Nanobody substitutions against a grass yippee-like protein

A tyrosine stood out from a helix of the target, a yippee-like protein from the grasses (Poaceae), beside a loop carrying valine, serine and phenylalanine. A nanobody directed at this site was varied one candidate at a time, and each candidate was compared with the best so far, called the working design. All structures were computer models, and all binding effects were predicted from them rather than measured.

Target sequence, possibly a single domain: MAAATTPEENAAAAAAVDAITETTNRFTVNTDAAGAGPLKLDDVDGNVYSCKRCGTLLAVADDIVSKSFHCKNGKAYLFDNVVNVTVGEKEDRMTITGMYSVSDIFCVGCGEIVGWKYEAAHERSQKYKEGKFVLERYQLLGAE

Starting nanobody: EVQLVESGGGLVQAGGSLRLSCVASGITISDNLMAWYRQPPGNERDWVATIALKSPYYADSVKGRFTVSRDNAKNTLYLQMNSLEPEDTATYYCWDEYHGIWGQGTLVTVSS

This is the structural model for those sequences.
């Protein structure tokens, strides 16, 4: 079971990790409990994506479906699963690939919008998106 | 220069198989959302299959008969088409969603 499999487990873990992650991953990468020397950022963060603003764990790399999304603020990634978010109201959204029903998603740690969830896709070619989540890359800490 | 080049089309009897290739040059397709579309004679272009980073997705009309795959070392997208039917007759195009580019197409004709 991955560490990010349920919202409640992730919320509790994210709160504890949030305090440690802000210190360890962003600003104290030269600290190592084993005494070997400073931890490198890629040694700690290679497989997770967290909220840029508050450090809350949001997703893991194994859940990436596609890195080929764009929004007005730059790149976005499609994930099979996202944790530690609240889901807003459904709304219809027309895009260049057709009509969707989507819900904005908000980080539980800071309340910022971090992306959206696809509730329904009207075009057959786009149905693979249903139930999946988009996180805007500029909102994330994590590997490209 | 950036291009996608499809090949492998031709004339085949109903029930037969073909494997289409789409070779990319000037770009790397290994992480891209890539798709196959087809345009039957006198009809609009219609979606066939998509391959995301890991997972394939198929139109209902080809599910179980067609397989999309990618060989990252050869920078090539494939479409394996089995149990072909006359209704599969079309020009087949590959599409790179990330770069927004289409190939030139390769004609598949399935005779009854």
């Amino acid at each position: 079971m991955a560490a990010a499999t349920t919202p409640e487990e992730n919320a509790a873990a994210a709160a504890a990790v949030d305090a440690i992650t802000e210190t360890t991953n962003r600003f104290t990468v030269n600290t190592d409990a084993a005494g070997a020397g400073p931890l490198k950022l890629d040694d700690v963060d290679g497989n997770v994506y967290s909220c840029k603003r508050c450090g809350t764990l949001l997703a893991v790399a194994d859940d990436i479906v596609s890195k080929s999304f764009h929004c007005k603020n730059g790149k976005a990634y499609l994930f099979d699963n996202v944790v530690n978010v609240t889901v807003g109201e459904k709304e219809d959204r027309m895009t260049i690939t057709g009509m969707y029903s989507v819900s904005d998603i908000f980080c539980v740690g800071c309340g910022e919008i971090v992306g959206w969830k696809y509730e329904a896709a009207h075009e057959r070619s786009q149905k693979y998106k249903e139930g999946k989540f988009v996180l805007e890359r500029y909102q994330l800490l994590g590997a490209e | 220069e950036v291009q996608l080049v499809e090949s492998g089309g031709g004339l085949v009897q109903a029930g037969g198989s073909l494997r289409l290739s789409c070779v990319a040059s000037g770009i790397t397709i290994s992480d891209n959302l890539m798709a196959w579309y087809r345009q039957p004679p006198g009809n609009e272009r219609d979606w066939v299959a998509t391959i995301a980073l890991k997972s394939p997705y198929y139109a209902d009309s080809v599910k179980g008969r067609f397989t999309v795959s990618r060989d990252n070392a050869k920078n090539t997208l494939y479409l394996q088409m089995n149990s072909l039917e006359p209704e599969d007759t079309a020009t087949y195009y590959c599409w790179d969603e990330y770069h927004g580019i289409w190939g030139q197409g390769t004609l598949v004709t399935v005779s009854s």

Residues were numbered sequentially along each chain, not by an antibody scheme. At the start, the binder's L33 and Y57 lay against that tyrosine, Y128. Its CDR2 loop met target D62, I64 and V65, its CDR3 reached S68 and H70, and its framework residues D46 and W47 met the helix at R124 and S125.

The binder with L33F in CDR1 was predicted to underperform the working design by a wide margin. The leucine had rested on target Y128 and made a backbone hydrogen bond to S68, whereas the variant could not be placed reliably. The ring may have been a poor fit for the leucine's space.

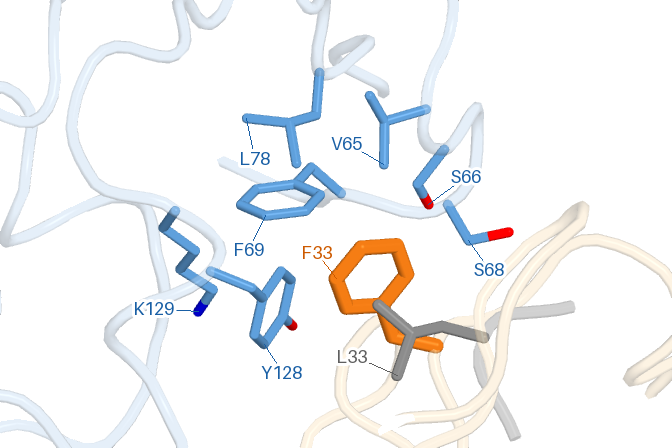
L33F near target S68, F69 and Y128, with the old side chain in gray, the new one in orange and target residues in blue. These views use one predicted model apiece and draw its polar contacts as dashes; some don't hold up in repeat predictions, and the text doesn't count them.

In silico, the affinity of the CDR2 variant L53I was about on par with the working design, which was retained. The main-chain hydrogen bond with target V65 survived, while packing moved from I64 to V65 and S66, apparently an even trade.

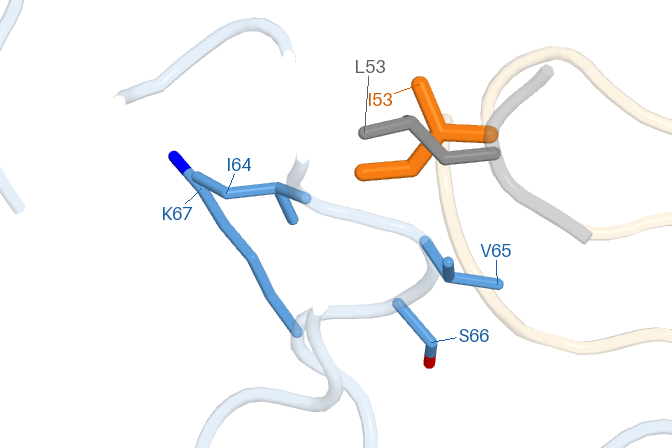
L53I beside target I64, V65, S66 and K67.

The next candidate combined N32L, L33F and Y57F, and its predicted binding was far weaker. Binder N32 had only grazed target S68, while L33 and Y57 had both met Y128. No dependable complex emerged. L33F had been harmful alone and might have sufficed, but the effects were not separated.

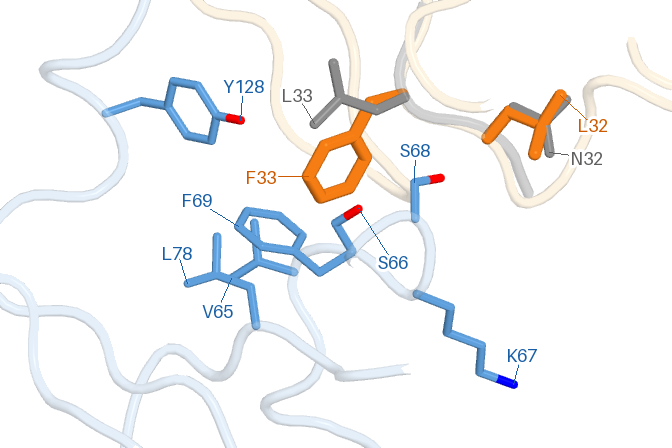
L33F and N32L, overlaid on the earlier pose, near target S68, F69 and Y128.

Introducing A52G in CDR2 gave much looser computed binding. The alanine's methyl group had touched target V65, and the glycine variant had no clear binding position. Lost packing or a more flexible loop may have been responsible, at least with these neighboring residues.

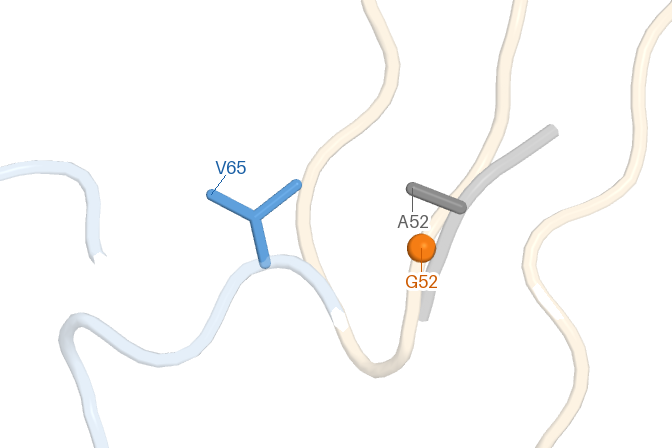
A52G next to target V65.

Y57F alone was flagged for a predicted loss of affinity. This CDR2 ring still lay against target Y128 without its hydroxyl, although the binder shifted. The contacts did not explain the loss.

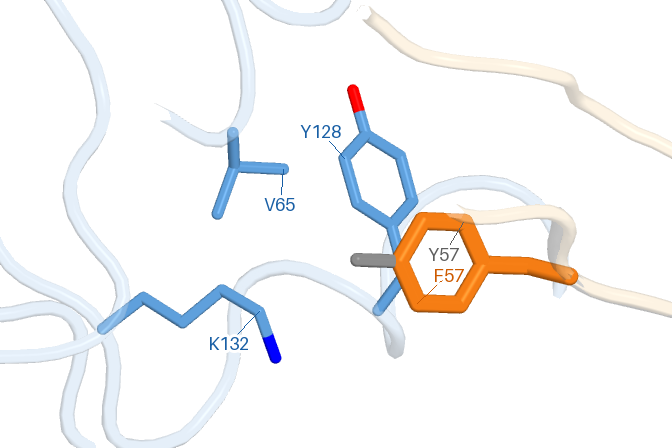
Y57F near target V65, Y128 and K132, with the old binder overlaid on the new pose.

The binder with A52W was expected to underperform the working design. Tryptophan kept the contact with target V65 and also reached D80 and K132, but the nanobody sat differently, suggesting that the original arrangement could not accommodate the large ring.

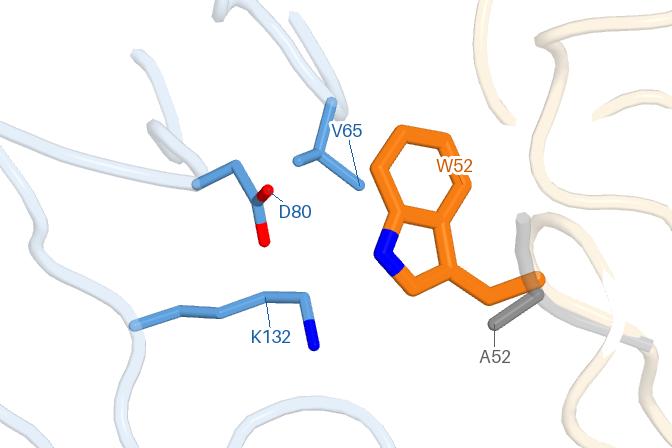
A52W near target V65, D80 and K132, with the old binder overlaid on the new pose.

With L33F, L53F and Y98K together, computed affinity declined steeply. The original side chains had packed against target Y128, I64, and S68 and H70, respectively, and the variant's placement was uncertain. With L33F again present, little could be concluded about the other two substitutions.

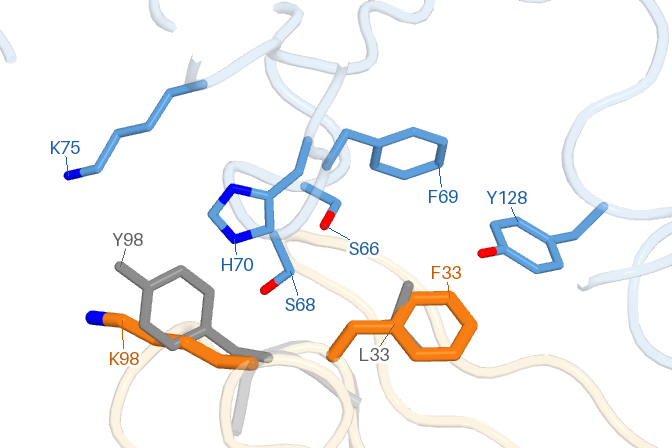
L33F and Y98K, overlaid on the earlier pose, near target S68, F69, H70 and Y128.

A candidate carrying T28D, A52G and L53I was assessed next, and its predicted binding was far stronger. Binder position 28 in CDR1 had no lasting contact before or after, and G52 only brushed target V65. I53, however, lay along target I64 through K67 and kept its main-chain bond to V65. Binder D31 gained backbone hydrogen bonds with target S66 and K67 and packed against K67, while L33 lost its bond to target S68 and W47 its packing against R124.

Since A52G alone had been harmful and L53I neutral, the substitutions appeared to depend on one another. Glycine may have let the branched isoleucine settle along the target loop, though a role for T28D could not be excluded. All three entered the working design.

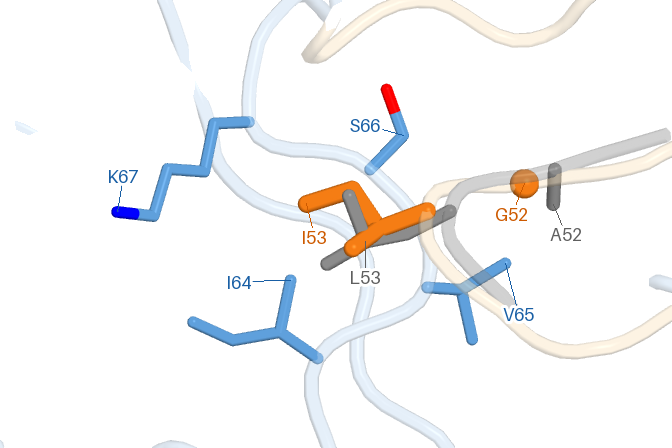
L53I and A52G beside target I64, V65, S66 and K67.

Introducing L33I, Y57M and Y98D gave far looser modelled binding. Binder L33 had contacted target S66, F69 and Y128, Y57 had met V65, Y128 and K132, and Y98 had covered S68 through H70 and K75. The variant gave no trustworthy structure. Removing two aromatic rings while reshaping the leucine plausibly cost too much packing.

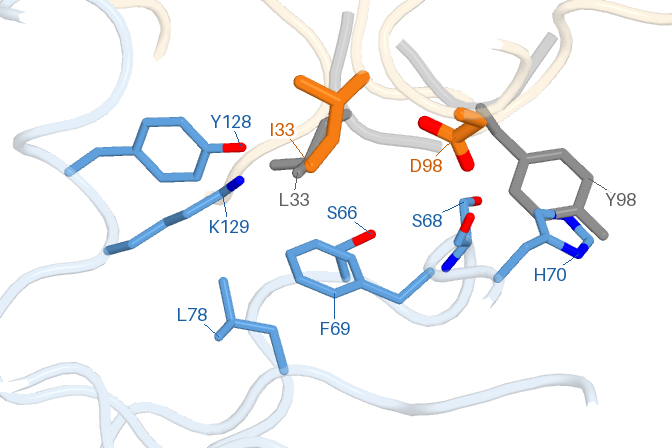
L33I and Y98D near target S66, F69, H70 and Y128.

The combination of D31S, I53A and Y57L was flagged for a large predicted affinity loss. Binder D31 and I53 had held the target loop around S66 and K67, and Y57 had spanned V65, Y128 and K132. The smaller replacements may have left gaps, but no reliable pose was available to show which mattered.

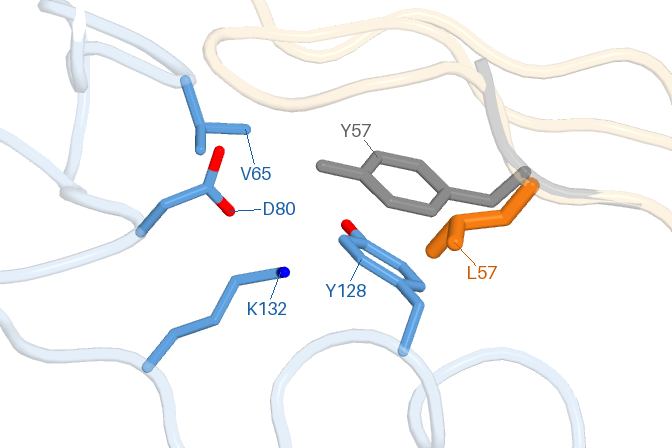
Y57L, overlaid on the earlier pose, near target V65, D80, Y128 and K132.

The binder with M34V was predicted to outbind the working design, and replaced it. Neither residue at this CDR1 position made sustained contact with the target, so the contacts offered no explanation. Valine might have helped shape the loop from within the nanobody.

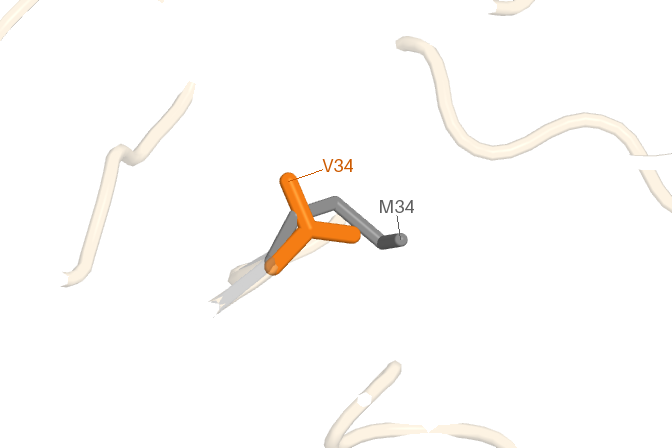
M34V, with no target residue close enough to be drawn.

In silico, the N32D variant's affinity improved, and this substitution was also carried forward. Both asparagine and aspartate at this CDR1 position hydrogen-bonded to target S68. The charged carboxylate, similar in size to the amide, may have been the better partner for the serine.

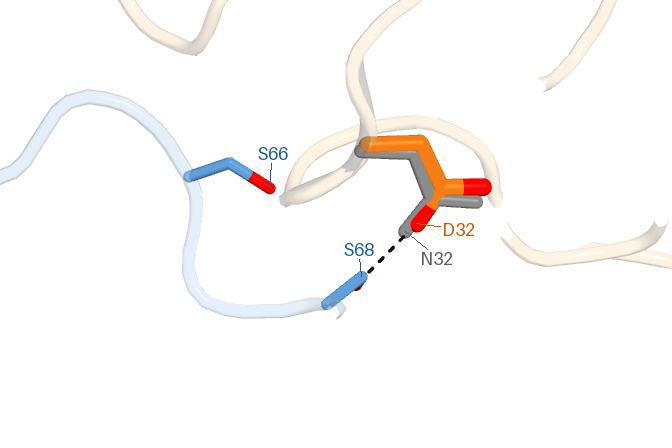
N32D beside target S66 and S68.

For T50A in CDR2, predicted binding was far weaker than that of the working design. Threonine had pressed against target Y128, and the alanine variant could not be positioned with confidence. The shorter side chain probably gave the tyrosine too little support.

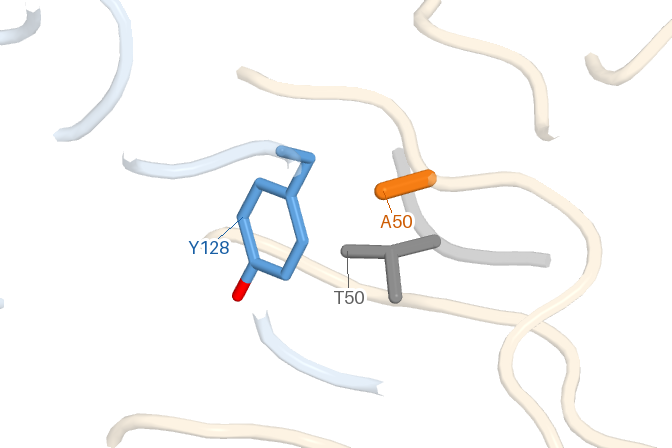
T50A next to target Y128.

Introducing D31L in CDR1 gave much looser computed binding. Leucine kept the backbone bonds with target S66 and K67 and the packing against K67, but the backbone bond to S68 disappeared, and binder D32 now leaned on that serine. The missing bond, or the loss of a negative charge beside the lysine, may have accounted for the drop.

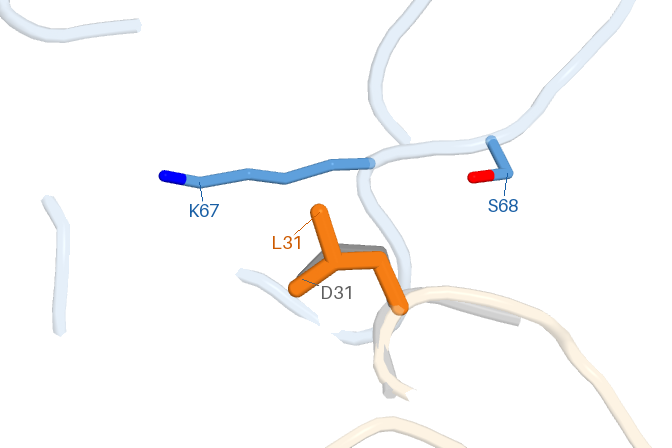
D31L beside target K67 and S68.

L33T was flagged for a large loss of predicted affinity. A hydrogen bond to target S66 replaced the leucine's packing against S66, F69 and Y128. Binder D32 gained packing with target S68 and E97 a hydrogen bond to Y128, but Y57 lost touch with K132 and Y98 lost its backbone bond to H70. The new contacts apparently could not replace a well-fitted hydrophobic side chain.

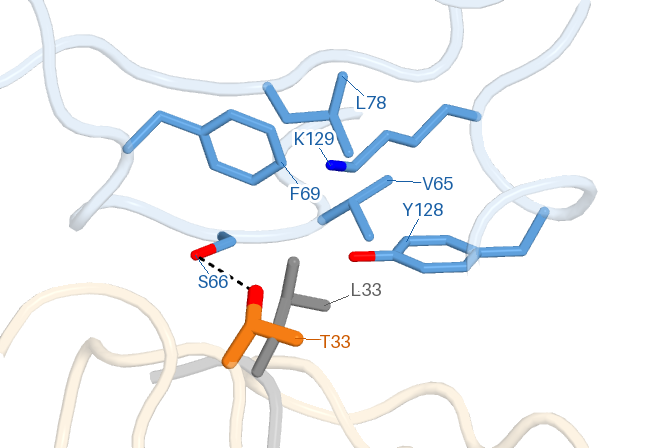
L33T among target S66, F69, L78 and Y128.

The binder with Y57F, now made in the updated background, was predicted to roughly match the working design, which kept its tyrosine. Either ring contacted target V65, Y128 and K132, while binder D32 gained packing with S68 and I53 lost it with V65. Given the earlier decline with this substitution, the hydroxyl's value seemed to depend on the surrounding design.

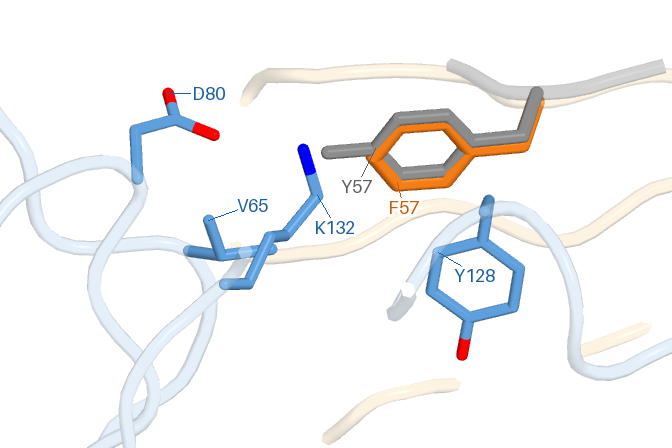
Y57F near target V65, D80, Y128 and K132.

The computed affinity of the CDR3 variant Y98S declined sharply. Tyrosine had lain across target S68, F69 and H70 with a backbone hydrogen bond to H70, whereas serine made only a hydrogen bond to S68. This stretch of the target probably needed the ring's broad surface.

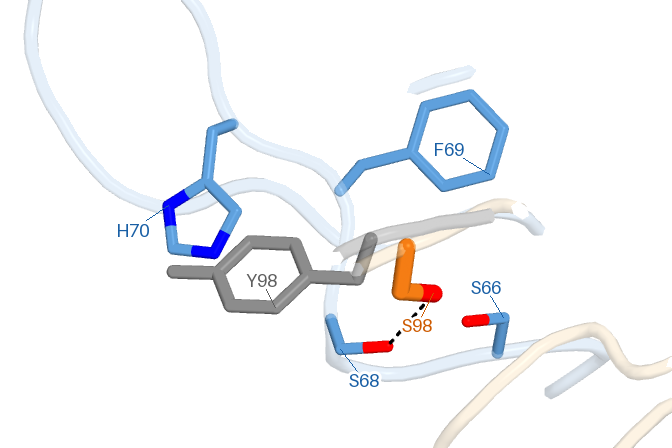
Y98S near target S66, S68, F69 and H70.

The best design overall carried T28D, N32D, M34V, A52G and L53I. It was predicted to bind far better than the starting nanobody, and its interface was modelled with confidence.

Final nanobody: EVQLVESGGGLVQAGGSLRLSCVASGIDISDDLVAWYRQPPGNERDWVATIGIKSPYYADSVKGRFTVSRDNAKNTLYLQMNSLEPEDTATYYCWDEYHGIWGQGTLVTVSS

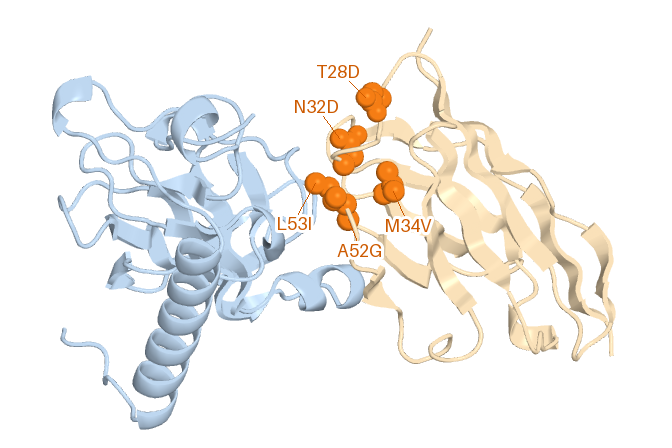
The final complex, with the target in pale blue, the binder in pale orange and side chains that differ from the start as orange spheres.

The predictions favored a binder that enclosed target Y128 and followed the loop from V65 to H70. Around the tyrosine, that meant leucine at binder position 33, threonine at 50 and an aromatic ring at 57, where tyrosine was the safer choice. Along the loop, it meant aspartates at 31 and 32, tyrosine at 98, and main-chain hydrogen bonds from binder 31 and 53 to target K67 and V65. I53 and G52 helped only as a set with D28, while V34 helped without steady target contact. Salt bridges from binder D46 to target R124 and from binder E97 to target K129 were present but were never probed by substitution. The predictions argued against a bulky ring or a small polar residue at 33, tryptophan or an unaccompanied change to glycine at 52, leucine at 31, and trimming the side chains at 50 or 98.